# Tuning an antibody against a bacterial protein-tyrosine-phosphatase

Target phosphatase: MHLLFLCSQNKRRSLTAEKLFDGQNGHQARSAGTENNARIKLTPGLVGWADIIFCMEKKHVRRLKEKYSDIIADKTVICLNIPDDYSYMDDDLCELFESVVPEYL

Starting antibody Fv: VH: EVQLVQSGAEVKKPGASVKVSCKASGYIFTYYRIHWVRQAPGQGLEWIGGILPLIGSTIYRRKFQGRVTMTADTSTSTVYMELSSLRSEDTAVYYCARLSKTGGHYWGQGTLVTVSS VL: DVQVTQSPSSLSASVGDRVTITCRSSQSVIELDGINSLSWYLHKPGKAPQLLIYEASNRASGVPDRFSGSGSGTDFTLTISSLQPEDFATYYCMQLKSYPYTFGQGTKVEIK

Computed backbone of the complex, before any changes:
Amino acid sequence: MHLLFLCSQNKRRSLTAEKLFDGQNGHQARSAGTENNARIKLTPGLVGWADIIFCMEKKHVRRLKEKYSDIIADKTVICLNIPDDYSYMDDDLCELFESVVPEYL
Amino acid sequence: EVQLVQSGAEVKKPGASVKVSCKASGYIFTYYRIHWVRQAPGQGLEWIGGILPLIGSTIYRRKFQGRVTMTADTSTSTVYMELSSLRSEDTAVYYCARLSKTGGHYWGQGTLVTVSS
Amino acid sequence: DVQVTQSPSSLSASVGDRVTITCRSSQSVIELDGINSLSWYLHKPGKAPQLLIYEASNRASGVPDRFSGSGSGTDFTLTISSLQPEDFATYYCMQLKSYPYTFGQGTKVEIK
């Protein structure tokens, strides 16, 4: 499956999830940020590419729906509710993703 | 607002156990590790360990392994730290804390545990 | 384990003085993204520790701008540019790069 992970800046949470899941169990993972100054800004192409979209917070779900409602109509959108309190590849953050994300795959 | 509220002071004899509670509110309890830190009289701060409530994952400082047990009750948003085989050196103020690499730090008020003959 | 050593162990100062406290870790505390996982705390008797600085140099919310942190890798400094009466306390650095998390031994700042 194609997995797209979203947070605000794409520097910590969503980038960690991409690193963990890309190439695992036949999945491909990418990540992006919802904000203009993100590392990789979300695009219609990335949204279209995804089978499942994982948002870190409800505000990311709202931004996704505001801009891409037509594209996401047939896609699964999940809010993980993982807060912006972790560094990139934080051991605790990795543990959270590895316990929660597979339940949707 | 995030709050961590600990149980009251304890007086114990050497060889006994103590169980300190830390009730959390104002955030999603299961997604944050709760850490325990102590300060003995005249000493600095010492990290004991922590628990991630979502999956019950624990990490303990090696000197406490075998004597410390941390558990979480998600129905009450409460973490427990139990320290067994108490010694006089375990006399300290025990804090629970939510620690973060990115600046979200919250501390309980502390629990004095006194171990005396 | 990562050892963390503070210097000095104590100091005496007057209100208005510039105070500098150093912290050295036995291993780099730099994360994969280049951020230093080192924090500074202020601790007063009978109170919980108070976060001053996170990520080596970022001031926590509500902390006065007389507090600043600097350094990278293994060598870190907390500076108080003009000491105030409420700043007499014990200061700790803490590394949060890897478990076990470790504190420096503390620096007691006393009134002269």

Antibody residues carry H: or L: for the heavy or light chain, and target residues have no prefix. Numbering is sequential along each chain.

The site comprises R12, a loop from L80 to D90, and a helix bearing D92, E95, L96, S99 and V100. It mixes acidic and hydrophobic side chains. Every structure and binding outcome here comes from computation, with no experiment behind it.

## H:I55->K

H:I55 in CDR-H2 rests against E95. With lysine there, the variant ranks far higher and becomes the current lead. H:K55 and H:L54 now touch S99, and L:D33 gains a hydrogen bond to the Y88 backbone. Positive charge probably suits this acidic neighborhood, although the lysine forms no salt bridge.

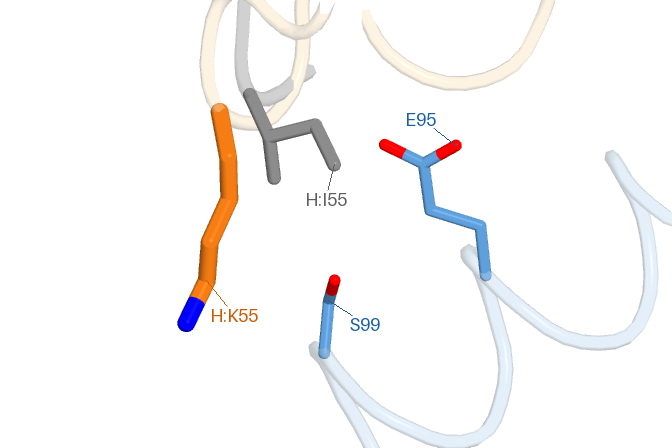
H:I55->K near E95 and S99, with the old side chain gray, the new one orange and target residues blue. Each close-up shows one of several predicted models, with close polar atoms joined by dashes; the text follows the consensus of the predictions, so the two can differ.

## L:E31->Y

L:E31 in CDR-L1 touches S87. Tyrosine comes out behind in the prediction. It adds contacts with M89 and D90, but H:K101 stops packing against D90, so the ring may crowd that lysine.

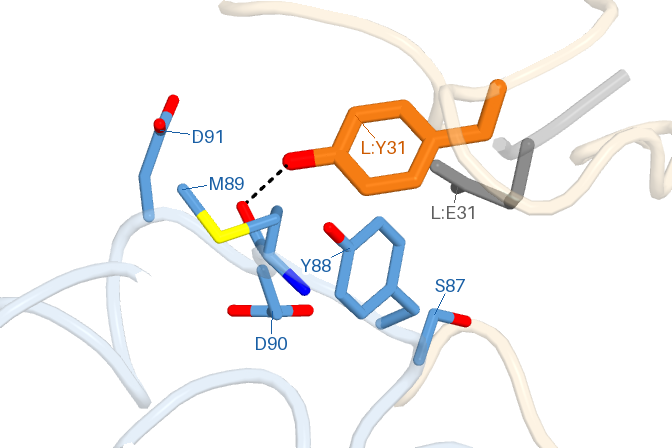
L:E31->Y beside S87, M89 and D90.

## H:K55->R + H:S57->K + H:K101->F + H:T102->N

The original residues contact S99, E95, D90 and D85, respectively. This variant ranks far lower. H:N102 hydrogen-bonds to D84 and D85, but H:K57 loses the E95 hydrogen bond and H:F101 the D90 salt bridge. Either loss could contribute.

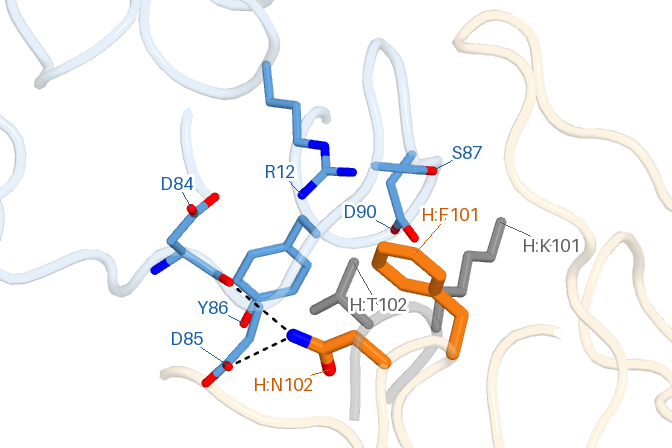
H:K101->F + H:T102->N near D84, D85 and D90.

## H:K55->G + H:R98->W + H:S100->T + H:K101->N

H:K55 touches S99, H:R98 grazes D85, H:S100 bonds to the D85 backbone, and H:K101 pairs with D90. Replacing all four is expected to reduce affinity sharply. Glycine makes no stable contact, and the backbone bond and salt bridge disappear. Removing three positive charges opposite an acidic surface is a plausible cause.

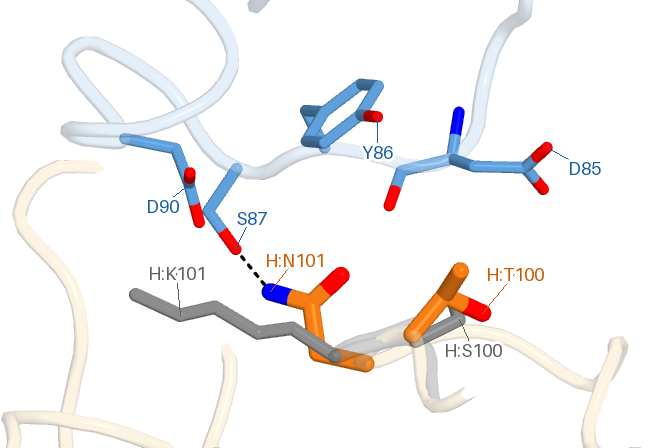
H:S100->T + H:K101->N near D85, S87 and D90.

## L:Y99->K

L:Y99 in CDR-L3 hydrogen-bonds to D92. Lysine ranks about level and is not kept. It forms salt bridges with D91 and D92, perhaps offset by the loss of H:S100's bond to the D85 backbone.

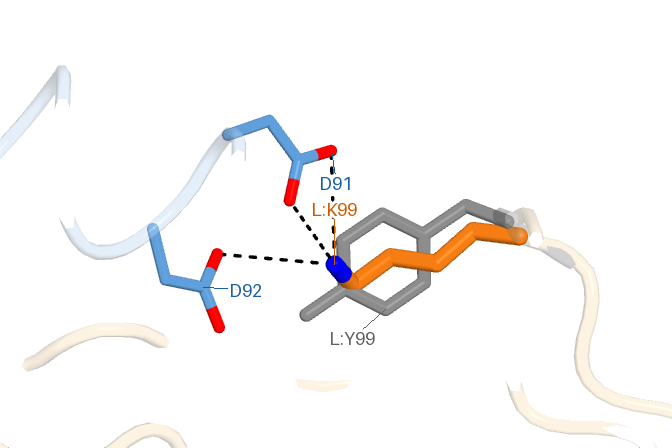
L:Y99->K beside D91 and D92.

## H:L52->F + H:S100->V + H:K101->S + H:T102->N

H:L52 lies against E95 and L96. In CDR-H3, H:S100 and H:T102 bond to the D85 backbone, while H:K101 pairs with D90. The combination comes out ahead in the prediction and becomes the current lead.

H:F52 keeps the helix contacts, H:V100 packs against D85 and Y86, H:S101 bonds to the S87 backbone, and H:N102 hydrogen-bonds to D84 and D85. A closer fit along the loop may outweigh the lost salt bridge, though no single substitution can take the credit.

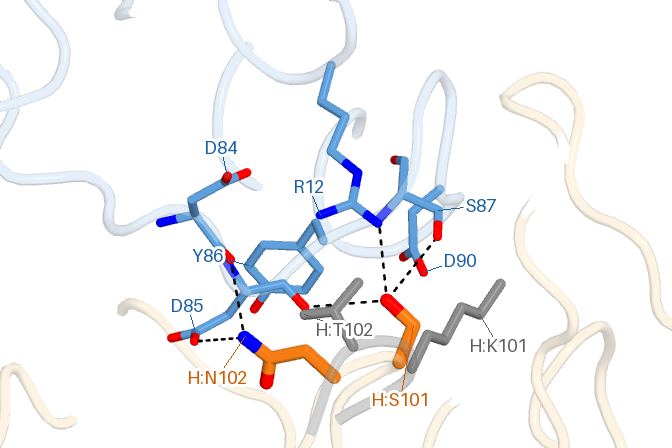
H:K101->S + H:T102->N near D84, D85, S87 and D90.

## H:S57->T

H:S57 donates a hydrogen bond to E95. Threonine leaves the ranking essentially unchanged, so serine stays. The hydroxyl bond survives, and the added packing against E95 apparently offers little.

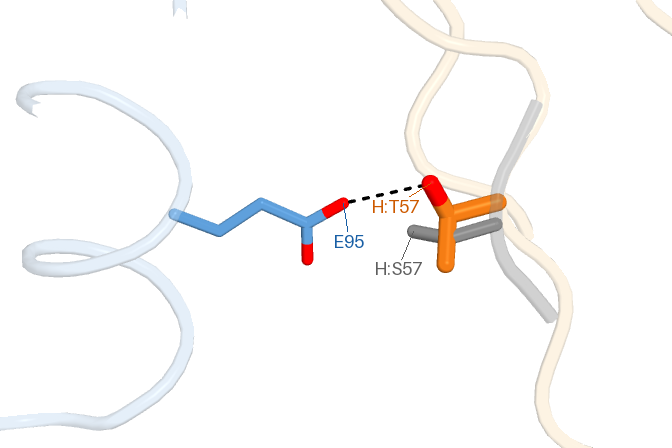
H:S57->T beside E95.

## L:L32->D

L:L32 sits against Y88 and M89. Aspartate ranks lower. It touches only Y88, and L:E31 loses its S87 contact. This hydrophobic patch probably prefers leucine to a short, charged side chain.

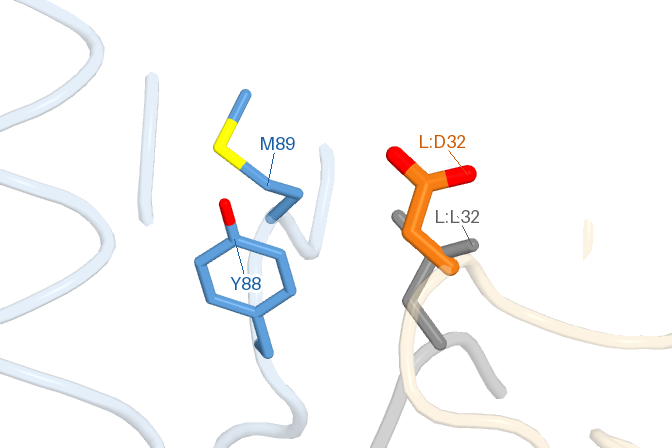
L:L32->D beside Y88 and M89.

## H:R33->K

H:R33 in CDR-H1 forms salt bridges with D92 and E95. The substitution is expected to reduce affinity. Lysine retains both bridges, while H:N102 loses a hydrogen bond to D85. Arginine's broad guanidinium group may hold the two acids in a geometry that better suits the rest of the interface.

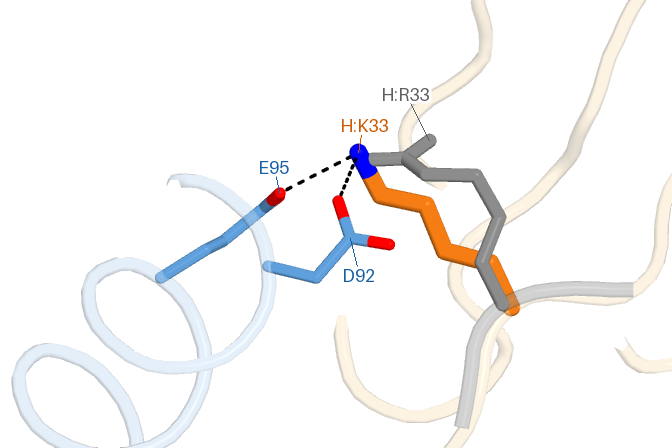
H:R33->K facing D92 and E95.

## H:I28->S + H:L54->H + H:N102->Y + L:I35->Y

H:I28 brushes N81, H:L54 touches S99, H:N102 bonds to D84 and D85, and L:I35 grazes R12 and S87. The variant falls far behind in the prediction. H:H54 and H:Y102 add contacts, but some of asparagine's hydrogen bonds vanish, and H:Y32 and H:V100 lose Y86. The bulky H:Y102 may disturb the loop's fit.

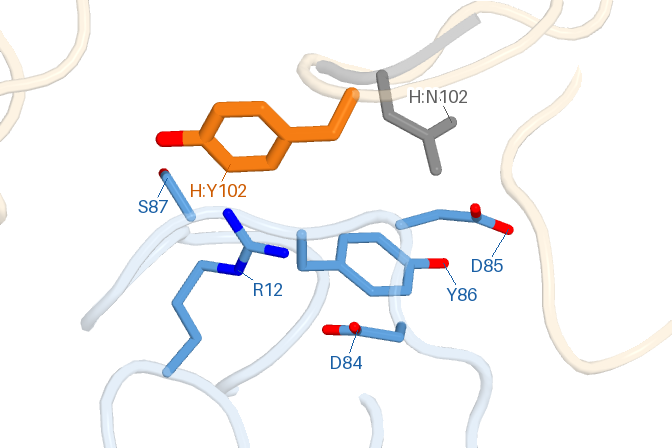
H:N102->Y among R12, D85, Y86 and S87.

## H:Y32->K + H:R33->D + L:E31->S + L:S37->H

H:Y32 contacts D85 and Y86, H:R33 bridges D92 and E95, L:E31 touches S87, and L:S37 has no stable partner. This set ranks far lower. No reliable binding arrangement emerges, so new contacts cannot be read, but repulsion between H:D33 and the two acids is a reasonable suspect.

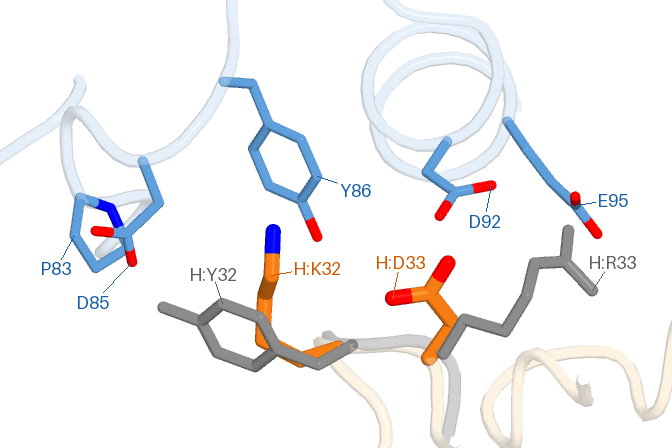
H:Y32->K + H:R33->D overlaid on the earlier design's pose, near D85, D92 and E95.

## L:Y99->K

L:Y99 still hydrogen-bonds to D92 in the current lead. This time lysine is expected to enhance affinity, and it is carried forward. Its salt bridge to D92 likely supplies the gain. The same substitution was neutral before H:52 and CDR-H3 changed, so its value depends on the surrounding design.

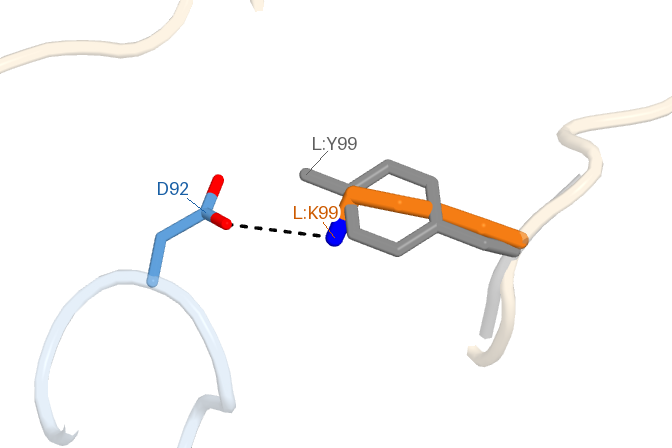
L:Y99->K facing D92.

## H:K55->V

H:K55 lies against S99. Valine comes out behind in the prediction, only skimming E95 and S99. As with the original isoleucine, a branched hydrophobic residue seems to lack the reach or charge that suits this spot.

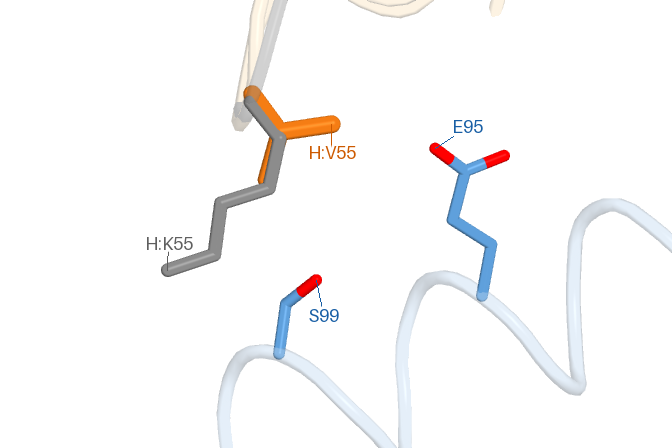
H:K55->V near E95 and S99.

## H:R33->K + H:S57->R + H:N102->K + L:D33->R

H:R33 bridges D92 and E95, H:S57 bonds to E95, H:N102 touches D85, and L:D33 engages R12 and Y88. Together the substitutions rank far lower. H:R57 and H:K102 gain salt bridges to E95 and D84, but H:K102 sits near the positive R12, and L:R33 loses the bridge to it. Even on an acidic site, extra positive charge apparently needs careful placement.

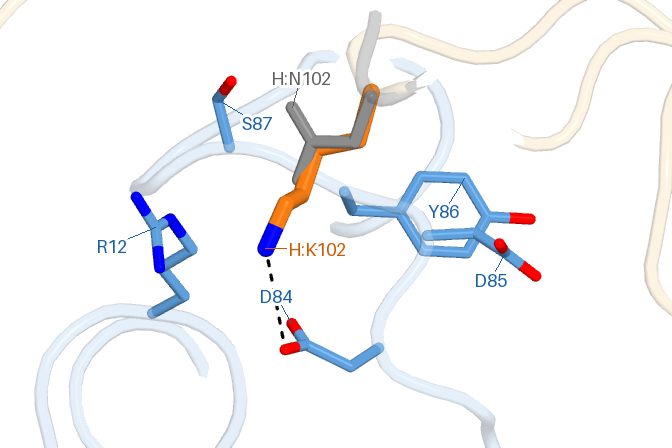
H:N102->K near R12, D84 and D85.

## H:Y31->L + H:Y32->W + H:S101->N + L:D33->T

H:Y31 bonds to the L80 backbone and packs against N81, I82 and L96. H:Y32 bonds to D85, H:S101 to S87, and L:D33 to R12 and Y88. The variant is expected to reduce affinity greatly. Those bonds and H:Y31's packing all disappear, although H:L31 keeps a backbone bond to Y86. The cost is probably shared among several losses.

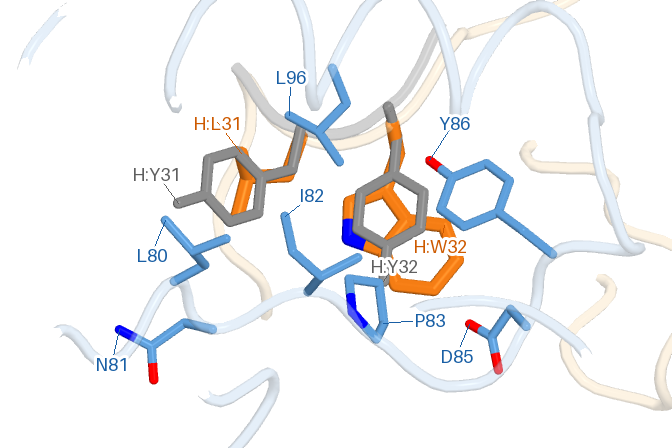
H:Y31->L + H:Y32->W near L80, I82, D85 and L96.

## L:Y101->F

L:Y101 in CDR-L3 has no lasting contact with the target. Phenylalanine ties in the prediction, or nearly so, and is not adopted. It also finds no partner, suggesting that the hydroxyl matters little here.

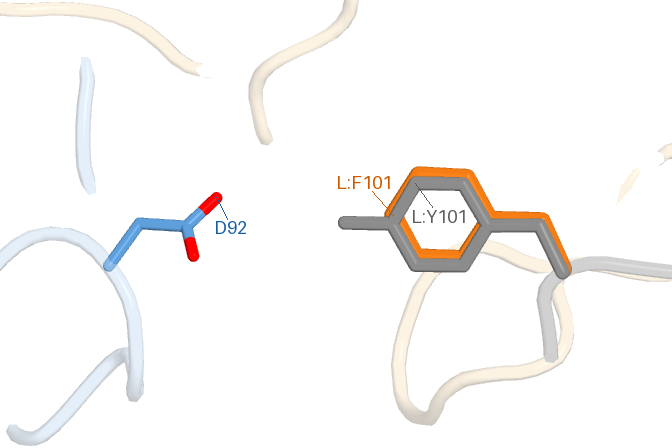
L:Y101->F shown with D92.

## H:F52->P + L:D33->N + L:K99->R + L:Y101->F

H:F52 covers E95 and L96, L:D33 engages R12 and Y88, L:K99 pairs with D92, and L:Y101 lacks a stable partner. The result ranks far lower, and the complex is too uncertain for contacts to explain why. Proline might distort CDR-H2, and asparagine lacks the charge to pair with R12.

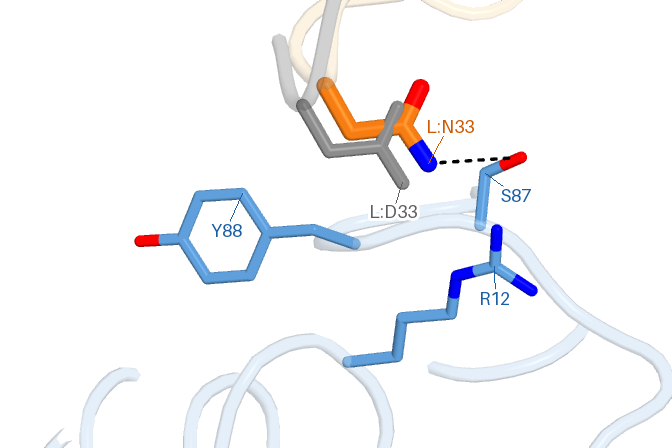
L:D33->N with R12, S87 and Y88.

## H:R33->K

H:R33 bridges D92 and E95, now sharing D92 with L:K99. Here lysine comes out far behind in the prediction. Both bridges persist, but L:D33 loses R12 and L:E31 loses S87. Again, arginine seems to support contacts beyond its own.

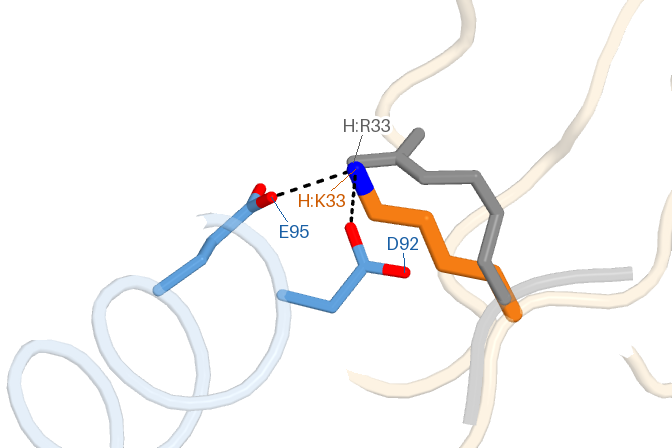
H:R33->K beside D92 and E95.

## The resulting design

The best design carries H:L52->F + H:I55->K + H:S100->V + H:K101->S + H:T102->N + L:Y99->K. It ranks far higher than the start, with a confidently predicted interface.

Final sequence: VH: EVQLVQSGAEVKKPGASVKVSCKASGYIFTYYRIHWVRQAPGQGLEWIGGIFPLKGSTIYRRKFQGRVTMTADTSTSTVYMELSSLRSEDTAVYYCARLVSNGGHYWGQGTLVTVSS VL: DVQVTQSPSSLSASVGDRVTITCRSSQSVIELDGINSLSWYLHKPGKAPQLLIYEASNRASGVPDRFSGSGSGTDFTLTISSLQPEDFATYYCMQLKSKPYTFGQGTKVEIK

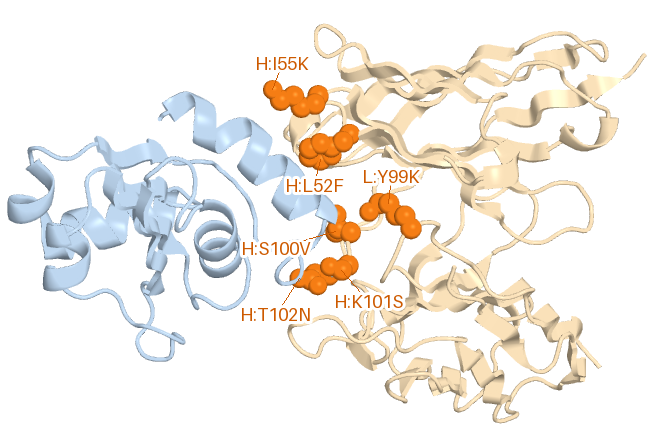
The final complex, with the target pale blue, the antibody pale orange and changed side chains as orange spheres.

## What this target wants

Along the helix, the predictions favor well-placed positive charge: arginine at H:33 for D92 and E95, lysine at H:55 beside S99, and, in the final background, lysine at L:99 for D92. A hydrophobic H:52 covers E95 and L96, while either serine or threonine serves at H:57.

Along the loop, they favor compact, neutral valine, serine and asparagine at H:100 to H:102, tyrosines at H:31 and H:32, and aspartate at L:33 for R12, though these preferences rest on grouped substitutions. Leucine at L:32 suits Y88 and M89.

The predictions disfavor lysine at H:33, branched hydrophobic residues at H:55, tyrosine at L:31 and aspartate at L:32. More tentatively, they argue against bulk at H:102 and positive charge near R12.